An arginine on one helix of the cell division protein ZapA from Quinella lends a positive charge to a site that also holds exposed leucines and a short polar loop. The binder modelled against it is a nanobody, numbered sequentially along its chain rather than by an antibody scheme.

Target: MAAKDDKPTGELKRVEVEIFGEVYRLRTEDPDGLAKLVHMVDSTMKQISQSTRTFAGSRIAVLAALKIAEDYMQLKRDYDELLHLLDENK

Starting nanobody: QVKLEESGGGLVQAGGSLRLSCAASGSTSNIFLMGWFRQAPGKEREFVADILWFAGFEYYADSVKGRFTIYRDNYKNTVYLQMNSLKPEDTAVYYCNALTFSGVQDYWGQGTQVTVSS

Predicted structure:
């Protein structure tokens, strides 16, 4: 596994983000990276919310987290498989 | 496109049991959640139970916890609702629902009537 060596600049910036209708005021060294994370979470929650109006509000966040975790685990399996193939070709 | 086919409804006395089935066909590989909703006459459709397709995590409405069990058969692409200790207030049309994550779509069955007599 290749290590990620992407460090922020060290300068904290104030940003305002909106996730599923709620506004958060945050500080980050990486506003563009934060925006990508916010978009992923927000879009996942909105997709889940299209299916039901009877979910308790907190459940939508839990389901979004489980979906993102599921996608991560699939990506990790694909990454591990690629690493195995590369080792075999060395 | 996912198609849902429900079965297992009927008339049962209070305290009795029924098992509902919902078979999914078509583009089933993108199913994220499957579950059951119900609608009694003059009332809003309400959540009963669902199951996370890959992980099997079950979630129940408070009114059915301990009495109903949802489970799946991945080989048949089928979800079941085992309903025990049935009460007259469980009388409703029960609808199967599937949520997919390929162009996010809800799919609904036609519904199956459950009637619980006292």

Every structure and outcome here is a computed prediction, untested by experiment. Each step mutates the best design so far and is compared with it.

## Step 1: Hydroxyl groups

What follows from Phe32→Tyr/Asp50→Thr/Tyr59→Phe, in the binding loops CDR1 and CDR2? Predicted binding is greatly reduced, and no reliable pose emerges. Originally, Phe32 rests against target Lys67, while Asp50 forms a salt bridge with target Arg59 and Tyr59 lies against it. Threonine cannot pair charges, which may contribute.

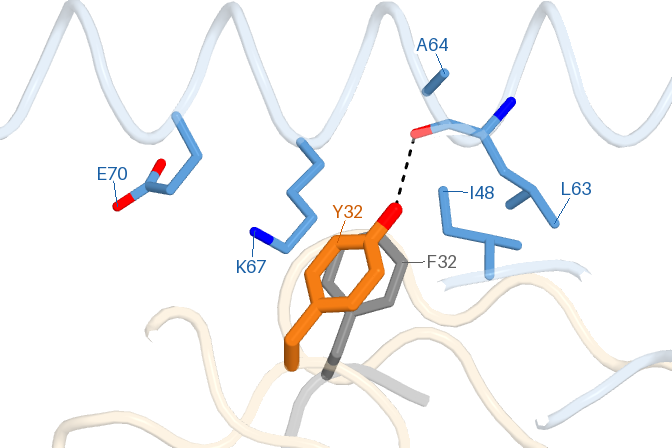
Phe32→Tyr near target Leu63 and Lys67, with the old side chain gray, the new one orange and target residues blue. Dashes in these pictures mark polar contacts in a single prediction; the text counts only contacts that most of the models share.

## Step 2: Three leucines

How does Leu33→Phe/Leu52→Asp/Leu99→Trp fare, with one mutation in each CDR? It ranks far worse, with no dependable placement. The leucines only graze the target, near Leu63, Leu66 and Ser51 respectively. Larger rings may not fit, and aspartate is a poor neighbor for leucine.

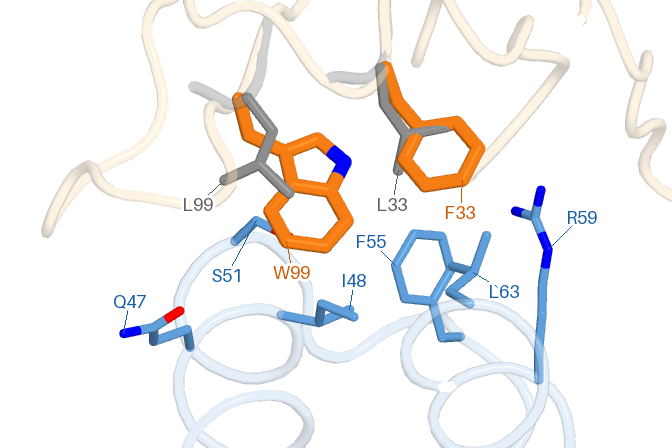
Leu33→Phe and Leu99→Trp overlaid on the starting pose, near target Ser51 and Leu63.

## Step 3: Proline, valine and serine

What about Asp50→Pro/Phe54→Val/Phe101→Ser? The calculation strongly disfavors it and cannot settle on a pose. The salt bridge goes, along with two rings: Phe54 lay against target Glu70, and CDR3's Phe101 against target Thr44, Ile48 and Lys67. Any of these losses could matter.

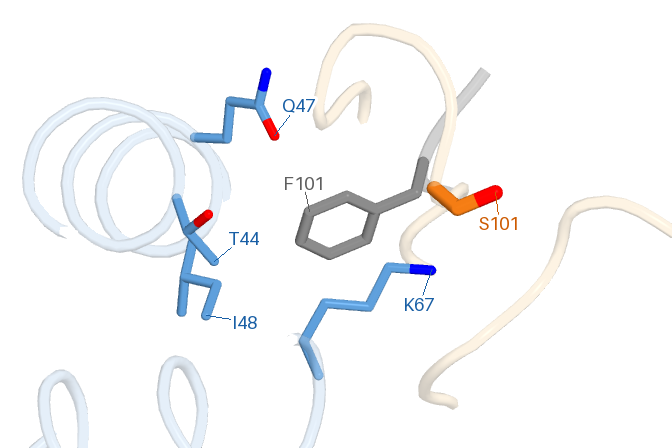
Phe101→Ser overlaid on the starting pose, near target Thr44, Ile48 and Lys67.

## Step 4: Alanine, tyrosine and methionine

Does Phe32→Ala/Phe101→Tyr/Asp106→Met help or hurt? It is expected to hurt badly, and the binder's placement becomes uncertain. Both phenylalanines touched target Lys67, and Asp106 touched target Ser51. Alanine probably leaves a gap beside the lysine's carbon chain.

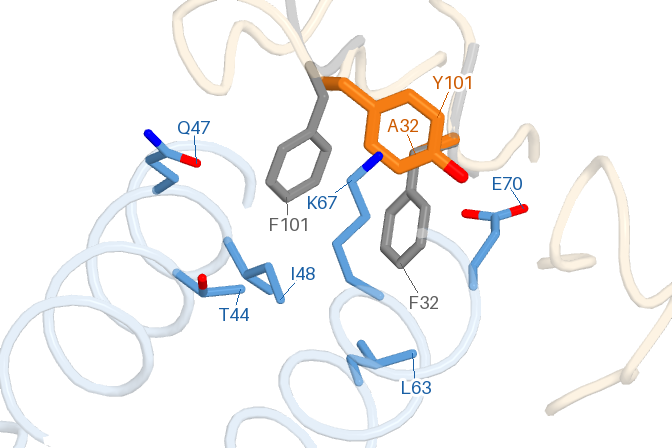
Phe32→Ala and Phe101→Tyr overlaid on the starting pose, near target Ile48 and Lys67.

## Step 5: The same positions

And Phe32→Lys/Phe101→Ile/Asp106→Ser? This too ranks far worse, without a trustworthy pose. Both rings beside target Lys67 are gone, and the new lysine might repel it. The starting design remains the best so far.

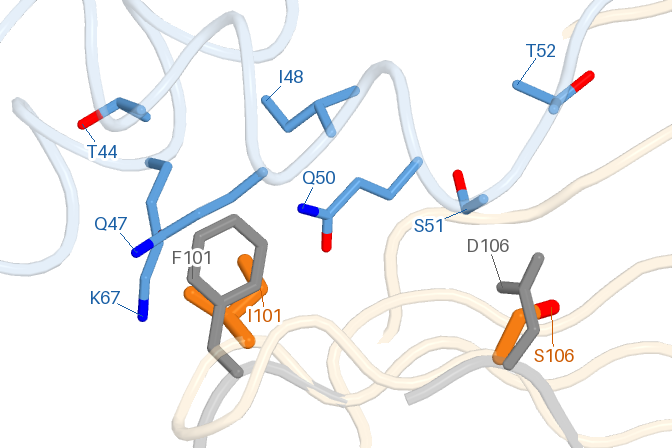
Phe101→Ile and Asp106→Ser overlaid on the starting pose, near target Ile48 and Ser51.

## Step 6: CDR2 and CDR3

What does Phe57→Trp/Val104→Leu/Gln105→Lys do? It is predicted to boost binding greatly, and all three mutations carry forward. Phe57 had no stable contact, but Trp57 lies against target Arg59 and Val62. Val104 reached only target Gln47, while Leu104 adds Ile48 and Lys67. Position 105 makes no lasting contact either way. Added nonpolar surface is a plausible cause, though no mutation is tested alone.

The pose also shifts. Binder Phe101 leaves target Ile48, and the framework engages: Phe37 meets target Thr52, Phe47 meets target Thr54, and Arg45 gains a backbone hydrogen bond to target Arg53.

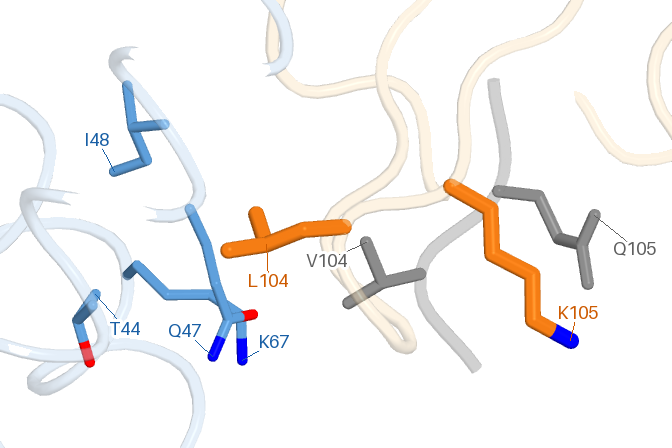
Val104→Leu and Gln105→Lys near target Gln47, Ile48 and Lys67, with the two binders overlaid.

## Step 7: Three aromatic positions

How does Phe32→Tyr/Tyr59→Trp/Phe101→Glu compare? Predicted binding is sharply reduced. Tyr32 adds hydrogen bonding to the target backbone but gives up Phe32's packing on target Leu63 and Leu66. Trp59 keeps target Arg59 but loses Thr54 and Ala56. Glu101 puts negative charge near target Glu70 and Asp71, where repulsion is likely.

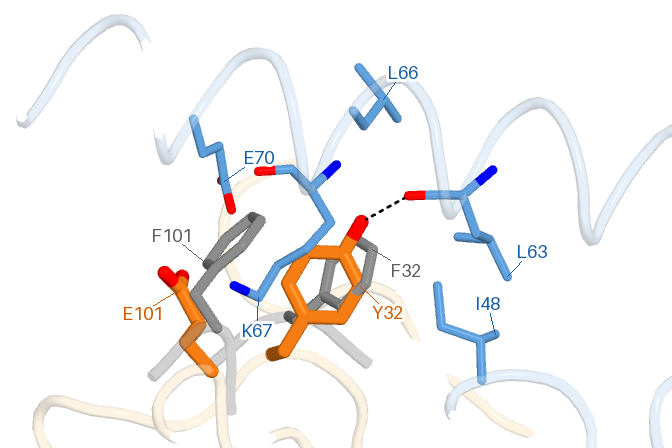
Phe32→Tyr and Phe101→Glu near target Leu63, Lys67 and Glu70.

## Step 8: A mutation in each loop

What comes of Thr28→Ile/Gly56→Asp/Asp106→Asn? The variant ranks better and becomes the best design so far. Positions 28 and 56 have no persistent target contact before or after. Asp106 hydrogen-bonded to target Ser51; Asn106 bonds to that serine's backbone, and binder Leu104 gains a backbone hydrogen bond to the serine too. Asparagine can donate a hydrogen bond where aspartate only accepts, which may explain the gain, though the other mutations could contribute.

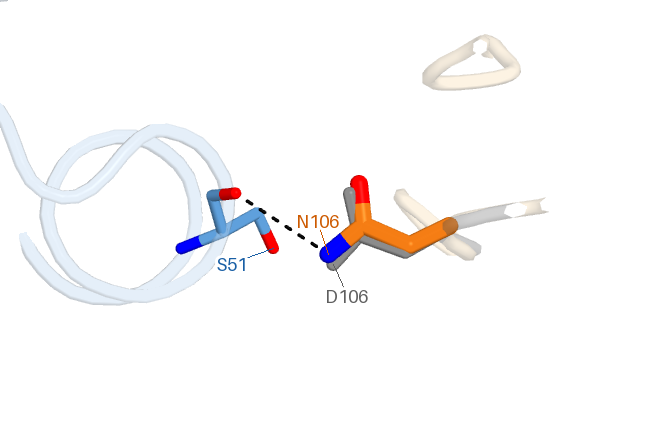
Asp106→Asn beside target Ser51.

## Step 9: Less polar side chains

Where does Asp50→Tyr/Tyr59→Phe/Asn106→Leu rank? Far below the best design so far. Tyr50 trades the salt bridge for packing on target Ser51 and Thr52, and Leu106 touches that serine without the hydrogen bond. Phe59 swaps target Thr54 for Phe55 and Leu63, while binder Phe37 and Arg45 lose their hold on the target. New packing apparently cannot repay these losses.

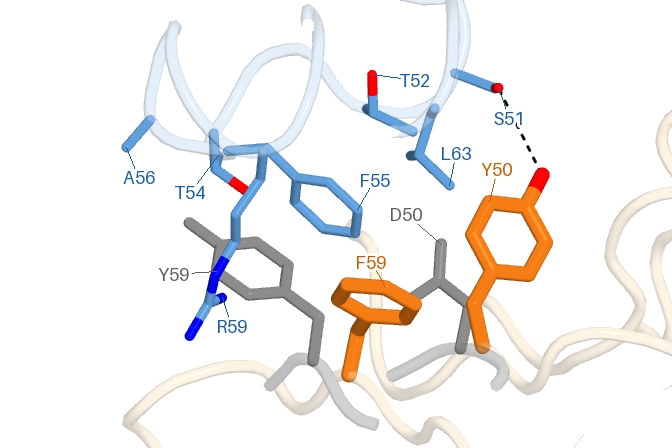
Asp50→Tyr and Tyr59→Phe near target Ser51, Thr52, Phe55 and Arg59.

## Step 10: Two charges and a leucine

Is Asn30→Asp/Phe32→Leu/Ser102→Arg favored or disfavored? The calculation disfavors it. Phe32 covered target Leu63, Leu66 and Lys67, whereas Leu32 just brushes Leu63. Asp30 stays clear of the target and Arg102 only skims its Gln74, so the missing ring is the likeliest cause.

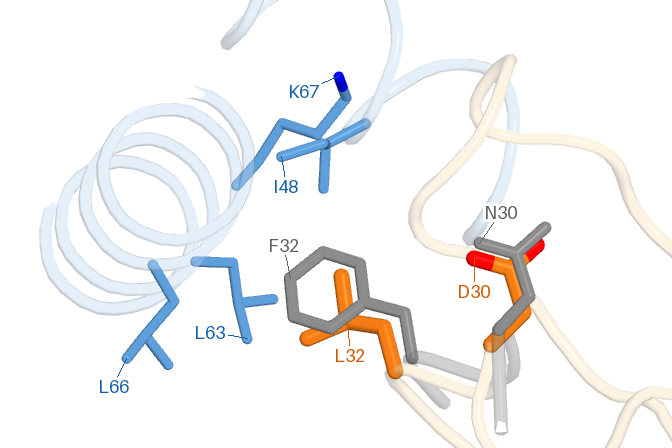
Asn30→Asp and Phe32→Leu, with target Leu63, Leu66 and Lys67.

## Step 11: CDR1 and CDR3

What happens with Phe32→Tyr/Leu99→Ile/Phe101→Leu? It ranks worse. Tyr32 hydrogen-bonds to the backbone of target Leu63, and Ile99 adds target Thr52 to its Ser51 contact. However, neither Tyr32 nor Leu101 packs against target Lys67 as the phenylalanines did, and binder Leu52 slips off target Leu66. Those losses seem to outweigh the gains.

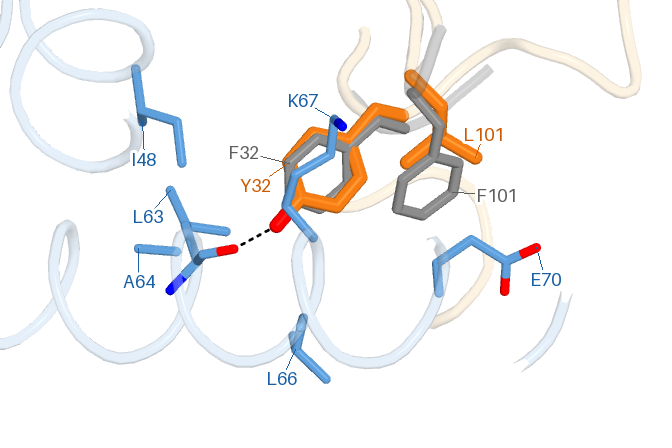
Phe32→Tyr and Phe101→Leu near target Leu63, Lys67 and Glu70.

## Step 12: Serine in CDR2

What if the set is Phe32→Tyr/Leu52→Ser/Phe101→Leu? It is expected to hurt severely, and no convincing pose is found. Two mutations repeat from step 11, so the steeper fall may reflect serine's inability to cover target Leu66 as Leu52 did. Position 99 also differs, leaving some doubt.

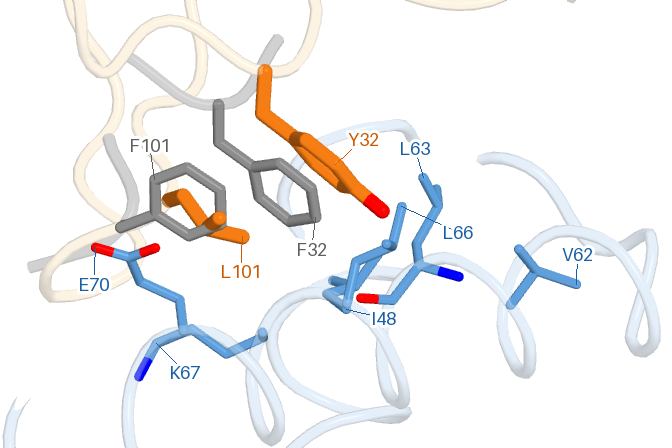
Phe32→Tyr and Phe101→Leu near target Leu66 and Lys67.

## Step 13: Leucine, methionine and glycine

How does Phe32→Leu/Leu104→Met/Asn106→Gly turn out? It is predicted to diminish binding greatly. Leu32 holds both target leucines but loses Lys67. Met104 preserves Leu104's packing, yet neither it nor Gly106 hydrogen-bonds to target Ser51. Backbone bonds from binder Arg45 and Phe101 also vanish, suggesting that packing alone is insufficient.

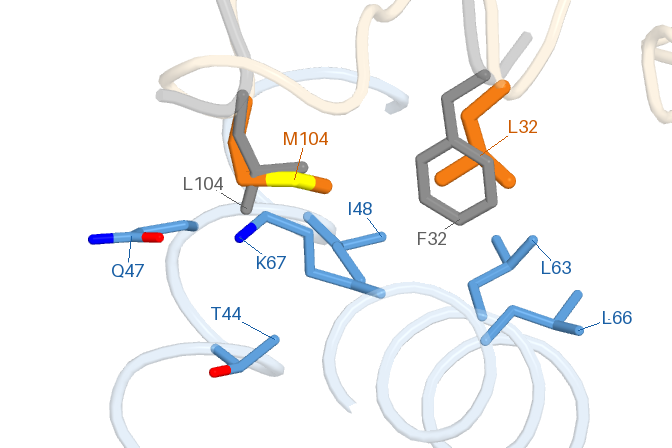
Phe32→Leu and Leu104→Met near target Ile48, Leu63 and Lys67.

## Step 14: Within CDR1

What is the effect of Asn30→Asp/Phe32→Leu/Met34→Ile? Predicted binding is reduced. Positions 30 and 34 make no consistent target contact, and Leu32 again only grazes target Leu63. The likeness to step 10 points toward the lost ring, although both variants also share Asp30.

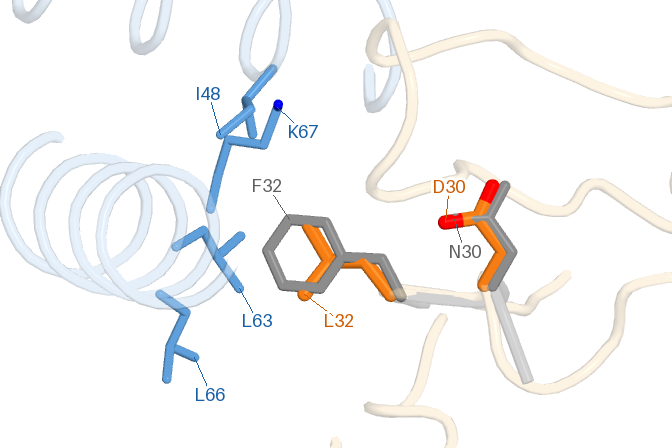
Asn30→Asp and Phe32→Leu, with target Ile48, Leu63 and Lys67.

## Step 15: Rearranging rings

How does Phe32→Leu/Leu33→Phe/Phe101→Trp rank? Far worse, with no reliable pose. Leu33 sat against target Leu63, and Phe101 against target Lys67 and Glu70. Larger rings may crowd this helix, but without a pose that remains a guess.

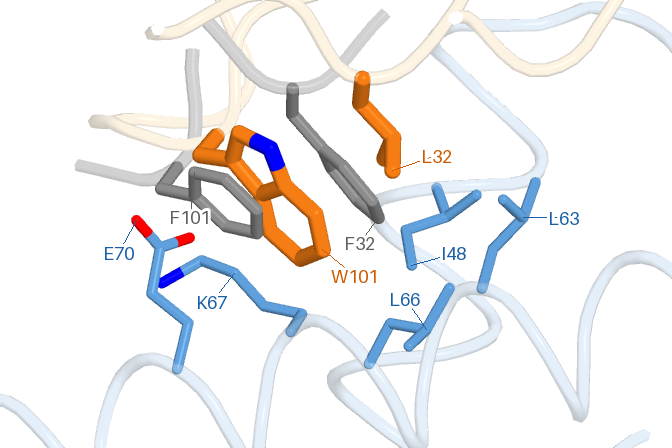
Phe32→Leu and Phe101→Trp near target Leu63, Lys67 and Glu70.

## Step 16: Arginine, glutamine and leucine

What about Tyr59→Arg/Leu99→Gln/Phe101→Leu? The calculation strongly disfavors it, leaving the placement unresolved. Binder Tyr59 lay against target Thr54 and Arg59, so an arginine there could face repulsion. The side chains that packed on target Ser51 and Lys67 change too, so the cause may be shared.

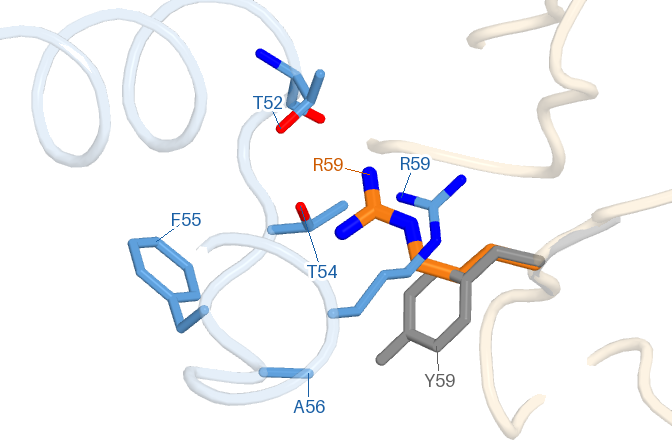
Binder Tyr59→Arg overlaid on the earlier pose, near target Thr54 and Arg59.

## What the predictions favor

The best design overall comes from step 8 and carries Thr28→Ile/Gly56→Asp/Phe57→Trp/Val104→Leu/Gln105→Lys/Asp106→Asn. It ranks far better than the start, and its predicted interface is moderately confident.

Its sequence: QVKLEESGGGLVQAGGSLRLSCAASGSISNIFLMGWFRQAPGKEREFVADILWFADWEYYADSVKGRFTIYRDNYKNTVYLQMNSLKPEDTAVYYCNALTFSGLKNYWGQGTQVTVSS

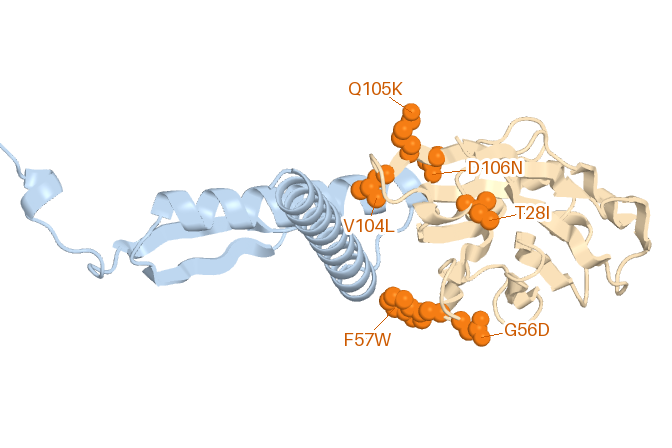
The whole complex, target pale blue and binder pale orange, with side chains that differ from the start as orange spheres.

Because mutations always came in groups, preferences at single positions are inferences. Around target Arg59, the predictions favor an acid at binder position 50, flanked by Trp57 and Tyr59. Along target Leu63, Leu66 and Lys67, they favor nonpolar cover from Phe32, Leu33, Leu52 and Phe101. Binder Leu104 spans target Gln47, Ile48 and Lys67, and joins Asn106 in hydrogen bonding to target Ser51. Framework Phe37, Arg45 and Phe47 hold the target from Thr52 to Thr54.

The predictions argue against replacing either Phe32 or Phe101, placing like charges beside target Arg59 or Glu70, and trading the salt bridge or the hydrogen bonds at target Ser51 for more packing.